# Side-chain replacements in a nanobody against a Streptomyces zinc-ribbon protein

The target was a zinc-ribbon domain-containing protein from Streptomyces.

Target sequence: MGYELRAQYAEGASPSSAGPLLEIWHMTEEGETQALCGRRLDPAAWTQPSTAWGTPAADPFCRECGVRYLRMGVG

Starting nanobody, numbered sequentially rather than by an antibody scheme: QVQLQESGGGLVQPGGSLRLSCAASGFTFSKYVMHWVRQAPGEGREWVSGIMPNGSFKDYADSVKGRFTIARDNVKNTLYLLMDSLKSDDTAVYYCAKRDGYLGTYSPIHSHSWGQGTQVTVSS

The two are predicted to dock like this:
């Protein structure tokens, strides 16, 4: 089982012809809509491979998701 | 065959500084999350810090935040821990750890690779 990135859109953003405004990328388990930080995300939101994390393609990135991911499996 | 070799430990006075290094070989260092973990005598292992493959995101345990800095050099395949303002509570063996799997893959708790550790002792 792996992870992917899923977009959070700006509050009030609409999937209009111009598309919803991206607010921030989160990390989720593949196929899940709840981010590692606990935020629920739109099932239809854009996704991208977790390898994009830390690159311009996934900027900005949710810091809490980063913390949860970095601490995963260390204890 | 993953190899992780820590160095730079030693005896320092409170308030002192040390730089730990971890030389890595046997894998593509730049593709993996790396960690520092420490273990004091009679205690379990404590996560100290972690850093993403490209160095763009890093974080620290609350106990060391503001005093320690993690860094990596992906050309030299070396992980660093810069420790400032050391306290007696920082006395421990410090381990370099490679997270198994590439960024974003599931990494079971038992699949990390560990170095042999380097002793840090903070005492007057």
């Amino acid at each position: 089982m792996g992870y992917e990135l899923r977009a959070q859109y700006a509050e009030g953003a609409s999937p209009s012809s111009a598309g919803p405004l991206l607010e921030i990328w989160h990390m989720t388990e593949e196929g899940e809509t709840q981010a590692l930080c606990g935020r629920r995300l739109d099932p239809a939101a854009w996704t991208q491979p977790s390898t994009a994390w830390g690159t311009p393609a996934a900027d900005p990135f949710c810091r809490e998701c980063g913390v949860r991911y970095l601490r995963m499996g260390v204890g | 065959q993953v190899q992780l070799q820590e160095s730079g430990g030693g005896l320092v006075q409170p308030g002192g500084s040390l730089r730990l290094s971890c030389a890595a070989s046997g894998f593509t260092f730049s593709k993996y999350v790396m960690h520092w973990v420490r273990q004091a005598p009679g205690e379990g292992r404590e996560w100290v810090s972690g850093i993403m493959p490209n160095g763009s995101f890093k974080d620290y345990a609350d106990s060391v935040k503001g005093r320690f800095t993690i860094a990596r050099d992906n050309v030299k395949n070396t992980l660093y821990l810069l420790m400032d303002s050391l306290k007696s509570d920082d006395t421990a063996v410090y381990y370099c750890a490679k997270r198994d799997g590439y960024l974003g893959t599931y990494s079971p708790i038992h699949s990390h690779s560990w170095g042999q550790g380097t002793q840090v002792t903070v005492s007057s």

All structures and changes in binding were computed by a model judging predicted interfaces, and none was measured.

## Round 1: Aspartate 59 to alanine

Changing aspartate 59 to alanine in the binder's CDR2 was predicted to be harmless, and the starting design remained the baseline. Asp59 had formed a salt bridge with target Arg71 and touched target Val67. Alanine gave up the bridge and lay against the target's Val67 and Leu70, while binder Asn54 and Tyr60 lost hydrogen bonds. The added nonpolar contact may have offset these polar losses.

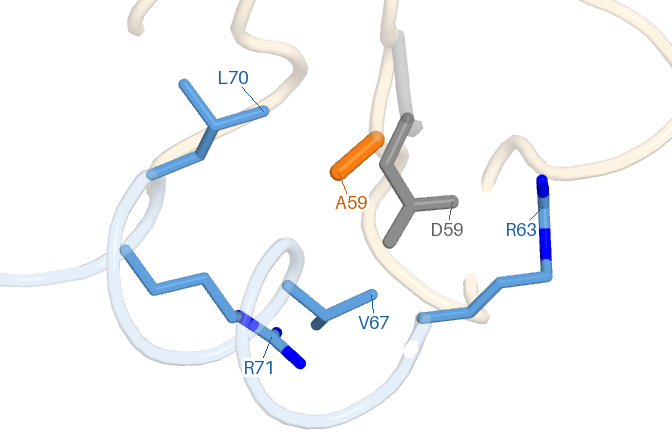
Aspartate 59 to alanine, with the old side chain gray, the new one orange, and target Arg63, Val67, Leu70 and Arg71 blue. Here and below, any dashes link polar atoms that lie close in one sampled model; the discussion ignores those that don't recur across predictions.

## Round 2: Histidine 110 to valine

In CDR3, histidine 110 to valine was predicted to improve binding and became the baseline. Histidine had made no lasting contact, whereas valine settled against the target's Met72 and Gly73. Binder His112 also reached target Val74, although binder Ile109 left target Gly73. A compact, branched hydrophobic side chain apparently suited this loop at the target's C-terminus.

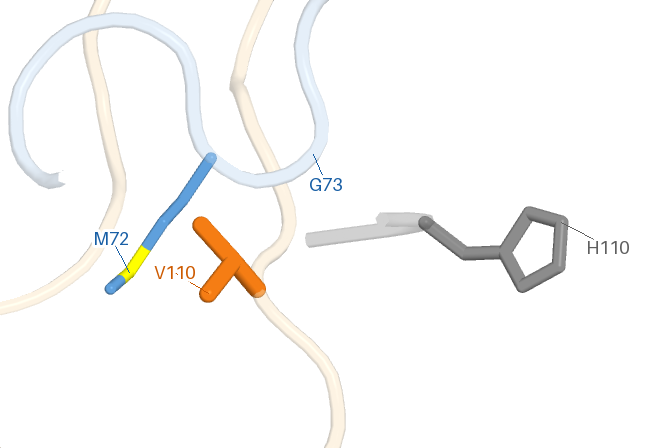
Histidine 110 to valine beside target Met72 and Gly73, with the old binder superimposed on the new pose.

## Round 3: Valine 110 to arginine

Valine 110 to arginine scored below the baseline and was dropped. Arginine did not maintain valine's contacts with target Met72 and Gly73. Binder His35 also parted from target Leu70, and binder His112 from target Val74. A long, charged side chain was probably a poor match for this small nonpolar patch.

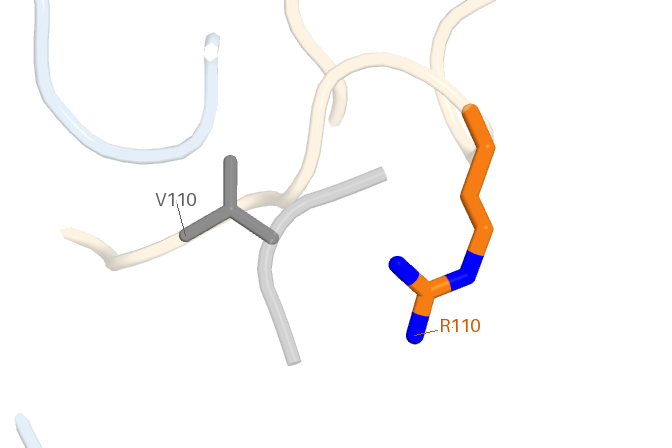
Valine 110 to arginine, with the old binder overlaid on the new pose.

## Round 4: Arginine 99 to leucine

The CDR3 replacement arginine 99 to leucine brought a large predicted loss, so arginine stayed. Arg99 had hydrogen-bonded to the backbone of target Tyr69 and rested against both that residue and target Met72. Leucine is shorter and its side chain cannot donate a hydrogen bond, which may explain the loss. The variant could not be placed reliably on the target, leaving its contacts unknown.

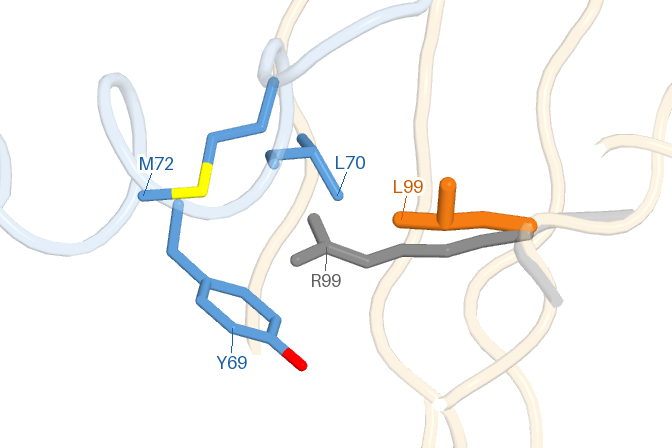
Arginine 99 to leucine, with the variant superimposed on the earlier pose near target Tyr69, Leu70 and Met72.

## Round 5: Histidine 112 to tryptophan

With histidine 112 to tryptophan in CDR3, the modelled interface deteriorated, and the baseline was kept. Histidine had touched target Gly73 and Val74, but tryptophan retained only Val74. Binder Arg99 and Tyr106 gained hydrogen bonds, yet binder Asn54 lost its own, and binder His35 separated from target Leu70 and Val74. The larger ring may have shifted how the target's tail sat on the nanobody.

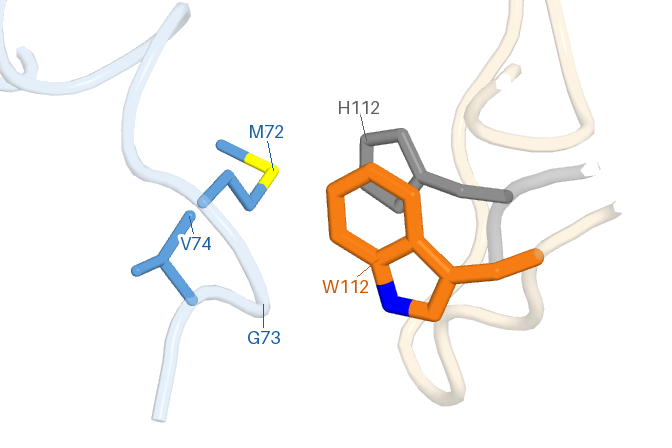
Histidine 112 to tryptophan, shown with target Met72, Gly73 and Val74.

## Round 6: Histidine 35 to isoleucine and aspartate 59 to phenylalanine

Histidine 35 to isoleucine in CDR1, paired with aspartate 59 to phenylalanine in CDR2, was predicted to impair binding. Neither was retained. Ile35 only grazed target Leu70 and Val74, against which histidine had rested. Phe59 traded salt bridges with target Arg63 and Arg71 for contact with target Trp53 and the helix face from Arg63 to Leu70, while binder Phe57 lost much of its hold there. The phenylalanines may have competed for one surface, but the effects of the two replacements could not be separated.

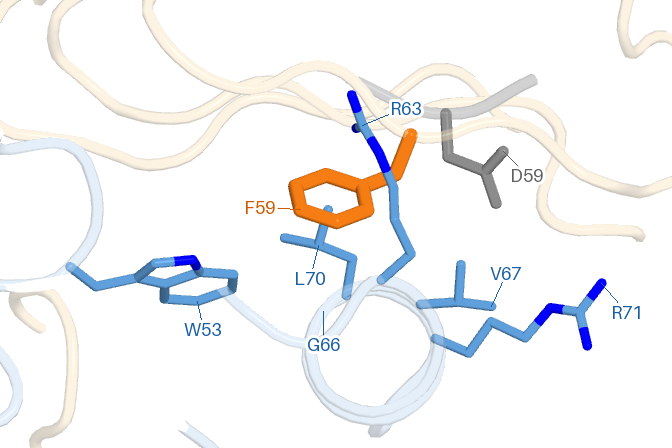
Aspartate 59 to phenylalanine among target Trp53, Arg63, Gly66, Val67, Leu70 and Arg71.

## Round 7: Arginine 99 to lysine and leucine 103 to isoleucine

Made together in CDR3, arginine 99 to lysine and leucine 103 to isoleucine scored far below the baseline and were discarded. No trustworthy pose emerged. In the baseline, Arg99 and Leu103 both met target Tyr69, and Leu103 also touched target Trp53. Lysine keeps the charge but lacks arginine's flat guanidinium group, and isoleucine branches closer to the backbone than leucine. Either change of shape could have mattered, however conservative it looked.

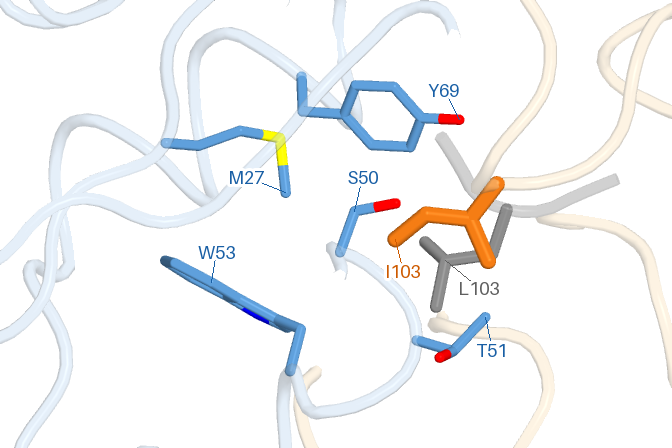
Leucine 103 to isoleucine, shown with target Met27, Ser50, Trp53 and Tyr69.

## Round 8: Asparagine 54 to valine

Asparagine 54 to valine, in CDR2, left predicted binding about the same and was not carried forward. Asparagine's hydrogen bond to the backbone of target Gly54 disappeared, and valine merely brushed target Trp53 and Gly54. The backbone of binder Lys58 gained a hydrogen bond to target Arg63. Either that compensated, or the original bond had contributed little, as is common where water competes for the same partners.

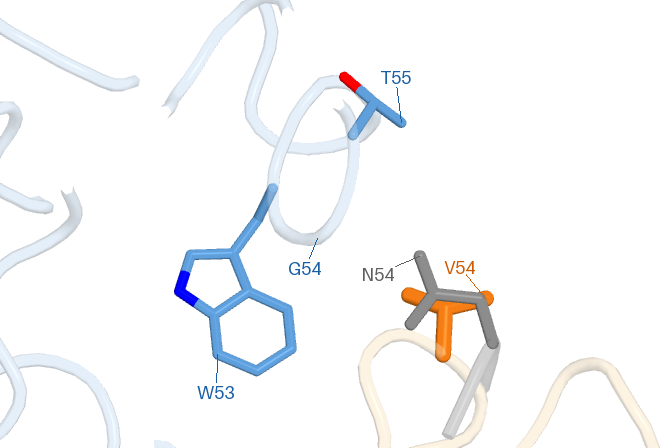
Asparagine 54 to valine near target Trp53, Gly54 and Thr55.

## Round 9: Valine 110 to leucine

Changing valine 110 to leucine produced a predicted loss, and valine remained. Leucine failed to stay against target Met72 and Gly73. The binder's His35 and His112 also lost contacts, and its Asp59 lost the salt bridge to target Arg63. Since both side chains are hydrophobic, the position seemed to depend on size and shape as well.

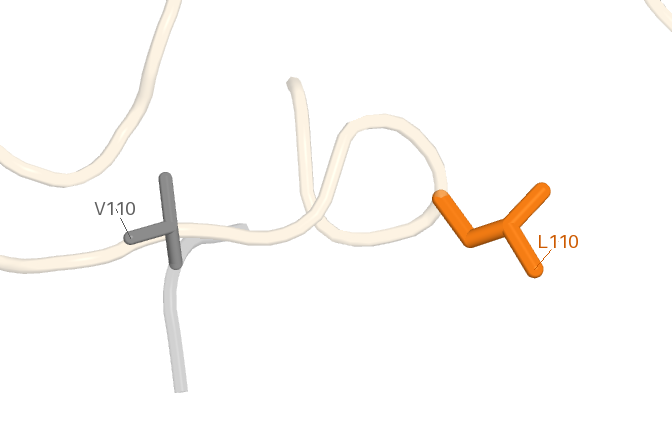
Valine 110 to leucine, with the earlier binder aligned to the new pose.

## Round 10: Phenylalanine 57 to isoleucine

Phenylalanine 57 to isoleucine, in CDR2, scored above the baseline and took its place. Isoleucine kept the ring's contacts with target Phe61, Arg63 and Gly66 but gave up Val67 and Leu70. Elsewhere, binder Val33 reached target Tyr69, binder Leu103 reached target Tyr3, and the backbone of binder Lys58 bonded to target Arg63. Other interactions vanished, including binder Asp59's salt bridge to that arginine. The smaller side chain may have let the surfaces settle differently, though the contacts alone did not explain the gain.

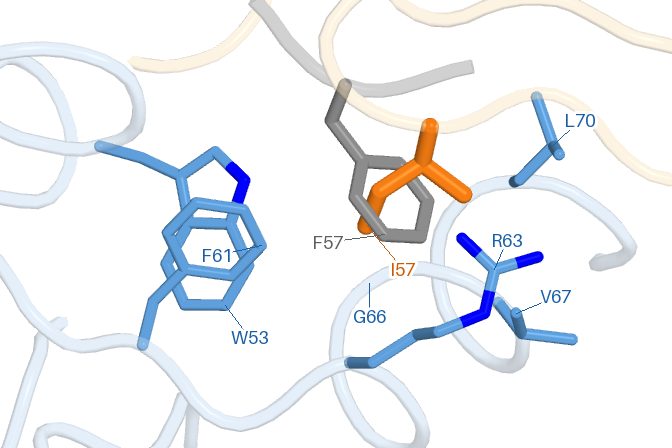
Phenylalanine 57 to isoleucine, shown with target Phe61, Arg63, Gly66, Val67 and Leu70.

## Round 11: Histidine 112 to tyrosine

The replacement histidine 112 to tyrosine was predicted to be harmful and was set aside. Tyrosine preserved the contacts with target Gly73 and Val74 and even added a hydrogen bond to the backbone of target Met72. These contacts did not account for the loss, a reminder that an extra hydrogen bond need not improve a design.

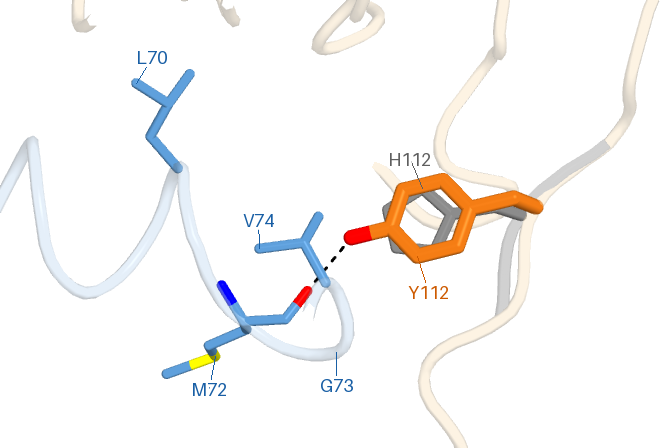
Histidine 112 to tyrosine alongside target Leu70, Met72, Gly73 and Val74.

## Round 12: Valine 110 to isoleucine and histidine 112 to aspartate

When valine 110 to isoleucine was combined with histidine 112 to aspartate, the modelled interface deteriorated sharply, and the baseline stood. Position 110 switched from target Met72 to Val74, while Asp112 lost histidine's contacts with target Gly73 and Val74. Binder His35 came away from target Leu70 and Val74, although CDR2 gained contacts. Extra bulk at 110, a negative charge near the nonpolar tail, or both may have been responsible.

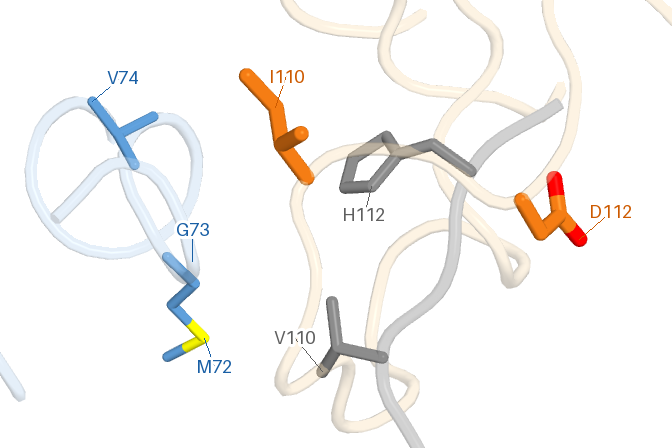
Valine 110 to isoleucine and histidine 112 to aspartate near target Met72, Gly73 and Val74, with the old binder overlaid on the new pose.

## Round 13: Valine 110 to glutamine

Valine 110 to glutamine was predicted to impair binding severely and was rejected. The contact with target Met72 disappeared, binder His35 lost its hold on target Leu70, and binder Lys65 came close to the similarly charged target Arg71. Binder Arg99 gained hydrogen bonds to the target backbone, evidently without making up the difference. Like arginine and leucine, glutamine is longer than valine and found no stable partner, suggesting that the site had little spare room.

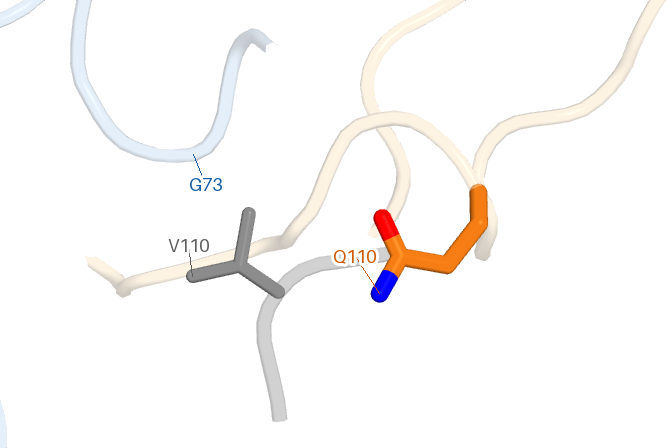
Valine 110 to glutamine near target Gly73, with the old binder superimposed on the new pose.

## Round 14: Isoleucine 57 to histidine and histidine 112 to leucine

Isoleucine 57 to histidine together with histidine 112 to leucine gave a large predicted loss, and neither was kept. The original residues had touched separate regions of the target: Ile57 met Phe61, Arg63 and Gly66, and His112 met Gly73 and Val74. Disturbing both regions may have been too much, but the variant's placement was too uncertain to reveal new contacts, and neither replacement was tested alone.

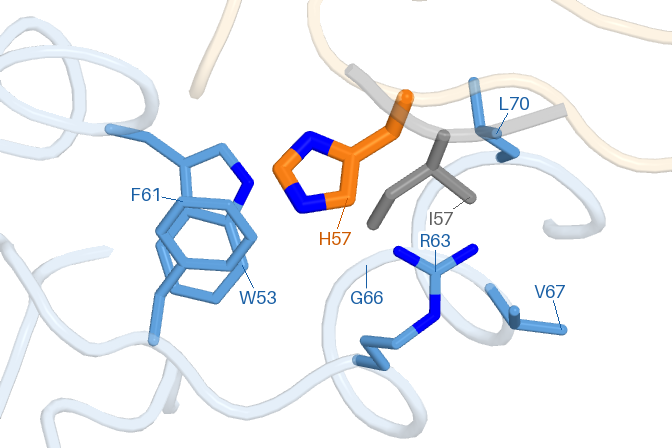
Isoleucine 57 to histidine, shown with target Trp53, Phe61, Arg63 and Gly66.

## Round 15: Asparagine 54 to threonine and isoleucine 57 to leucine

The CDR2 pair asparagine 54 to threonine and isoleucine 57 to leucine scored about level with the baseline, which stayed in place. Threonine lost the hydrogen bond to target Gly54 and formed no persistent contact. Leucine kept isoleucine's partners and added target Val67, which binder Asp59 also reached. Both replacements may have been neutral, or their effects may have cancelled.

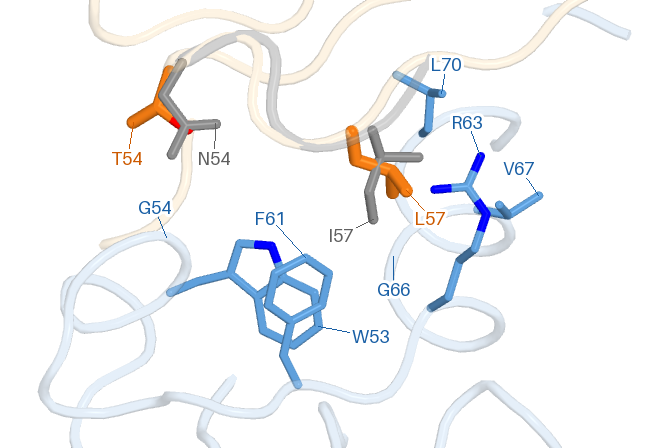
Asparagine 54 to threonine and isoleucine 57 to leucine, with target Gly54, Phe61, Arg63, Gly66 and Val67.

## Round 16: Histidine 35 to valine

In CDR1, histidine 35 to valine was predicted to be very harmful, so histidine was retained. His35 had hydrogen-bonded to the backbone of target Leu70 and pressed against target Leu70 and Val74. Valine, shorter and without a polar group, only skimmed Leu70. The binder's Val37 and Trp47 picked up contacts there, but its Leu103 lost target Tyr3, Met27 and Ser50. The target may have tilted toward the vacated space at the expense of CDR3.

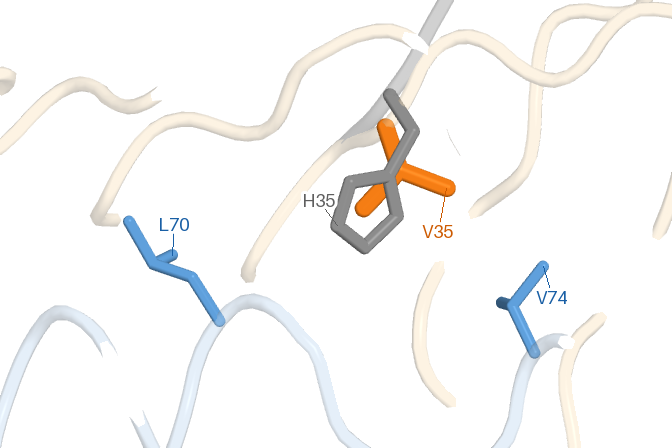
Histidine 35 to valine beside target Leu70 and Val74.

## Round 17: Serine 56 to asparagine

Serine 56 to asparagine, in CDR2, made no appreciable difference to predicted binding, and serine stayed. Ser56 had only glancing contact with target Phe61. Asn56 hydrogen-bonded to target Arg63, and binder Asp59 gained contact with target Val67. The new bond came from the binder's backbone, so the side chain's identity probably mattered little.

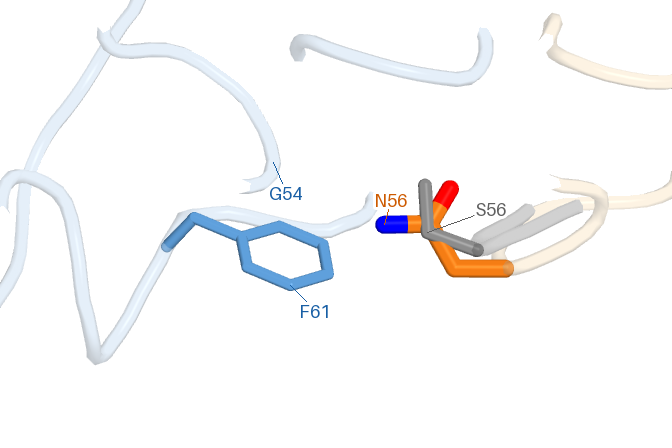
Serine 56 to asparagine near target Gly54 and Phe61.

## Round 18: Isoleucine 57 to leucine and leucine 103 to phenylalanine

With isoleucine 57 to leucine in CDR2 and leucine 103 to phenylalanine in CDR3, the modelled interface improved, and both entered the baseline. Leu57 again added target Val67. Phe103 kept the target's Met27, Ser50, Trp53 and Tyr69 but lost Tyr3, and neighbouring contacts rearranged in both binder loops. An aromatic ring plausibly fitted well against the target's tryptophan and tyrosine. The neutral result with Leu57 in round 15 pointed toward Phe103, but no variant isolated either replacement, so the predicted gain belonged to the pair.

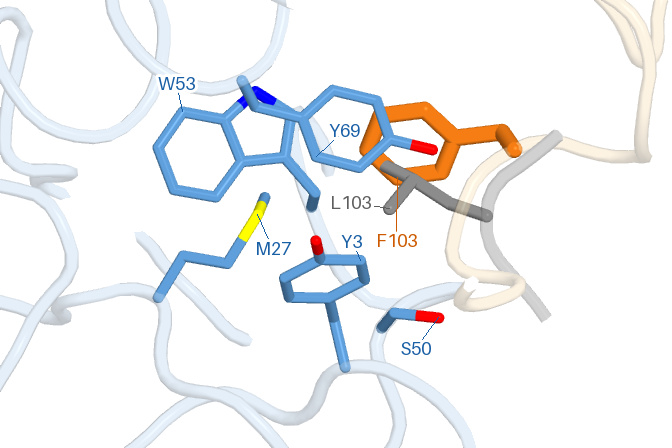
Leucine 103 to phenylalanine among target Tyr3, Met27, Ser50, Trp53 and Tyr69.

## The final design

The round 18 variant was the best overall and scored far above the start, with moderate confidence in its predicted interface. Its net replacements were phenylalanine 57 to leucine, leucine 103 to phenylalanine and histidine 110 to valine.

Final sequence: QVQLQESGGGLVQPGGSLRLSCAASGFTFSKYVMHWVRQAPGEGREWVSGIMPNGSLKDYADSVKGRFTIARDNVKNTLYLLMDSLKSDDTAVYYCAKRDGYFGTYSPIVSHSWGQGTQVTVSS

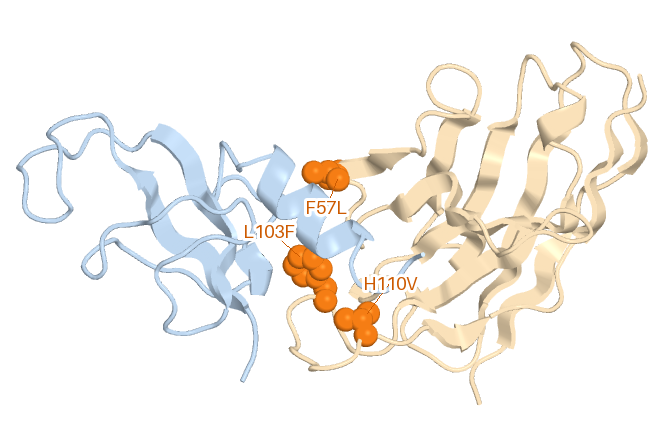
The whole final complex, with the target pale blue, the binder pale orange and the side chains that differ from the start as orange spheres.

## What this target wants from a binder

The predictions favored a close fit around the end of the target's helix and its tail, from Tyr69 to Val74. Binder His35 and Arg99 each combined packing there with hydrogen bonding to the target backbone in at least some models, and every variant that replaced either scored lower. Binder position 110 did best with a small, branched valine, ahead of histidine, arginine, leucine and glutamine. At 112, histidine was preferred to the larger aromatic rings.

Elsewhere, the predictions favored an aliphatic isoleucine or leucine at binder position 57, facing target Phe61, Arg63 and Gly66. Alongside Leu57, they favored phenylalanine at 103, facing target Trp53 and Tyr69. Binder positions 54 and 56 tolerated the replacements tried, and 59 accepted alanine despite losing a salt bridge.

The changes to avoid, according to the model, were short nonpolar side chains at binder positions 35 and 99, longer or polar ones at 110, and bulkier rings at 112.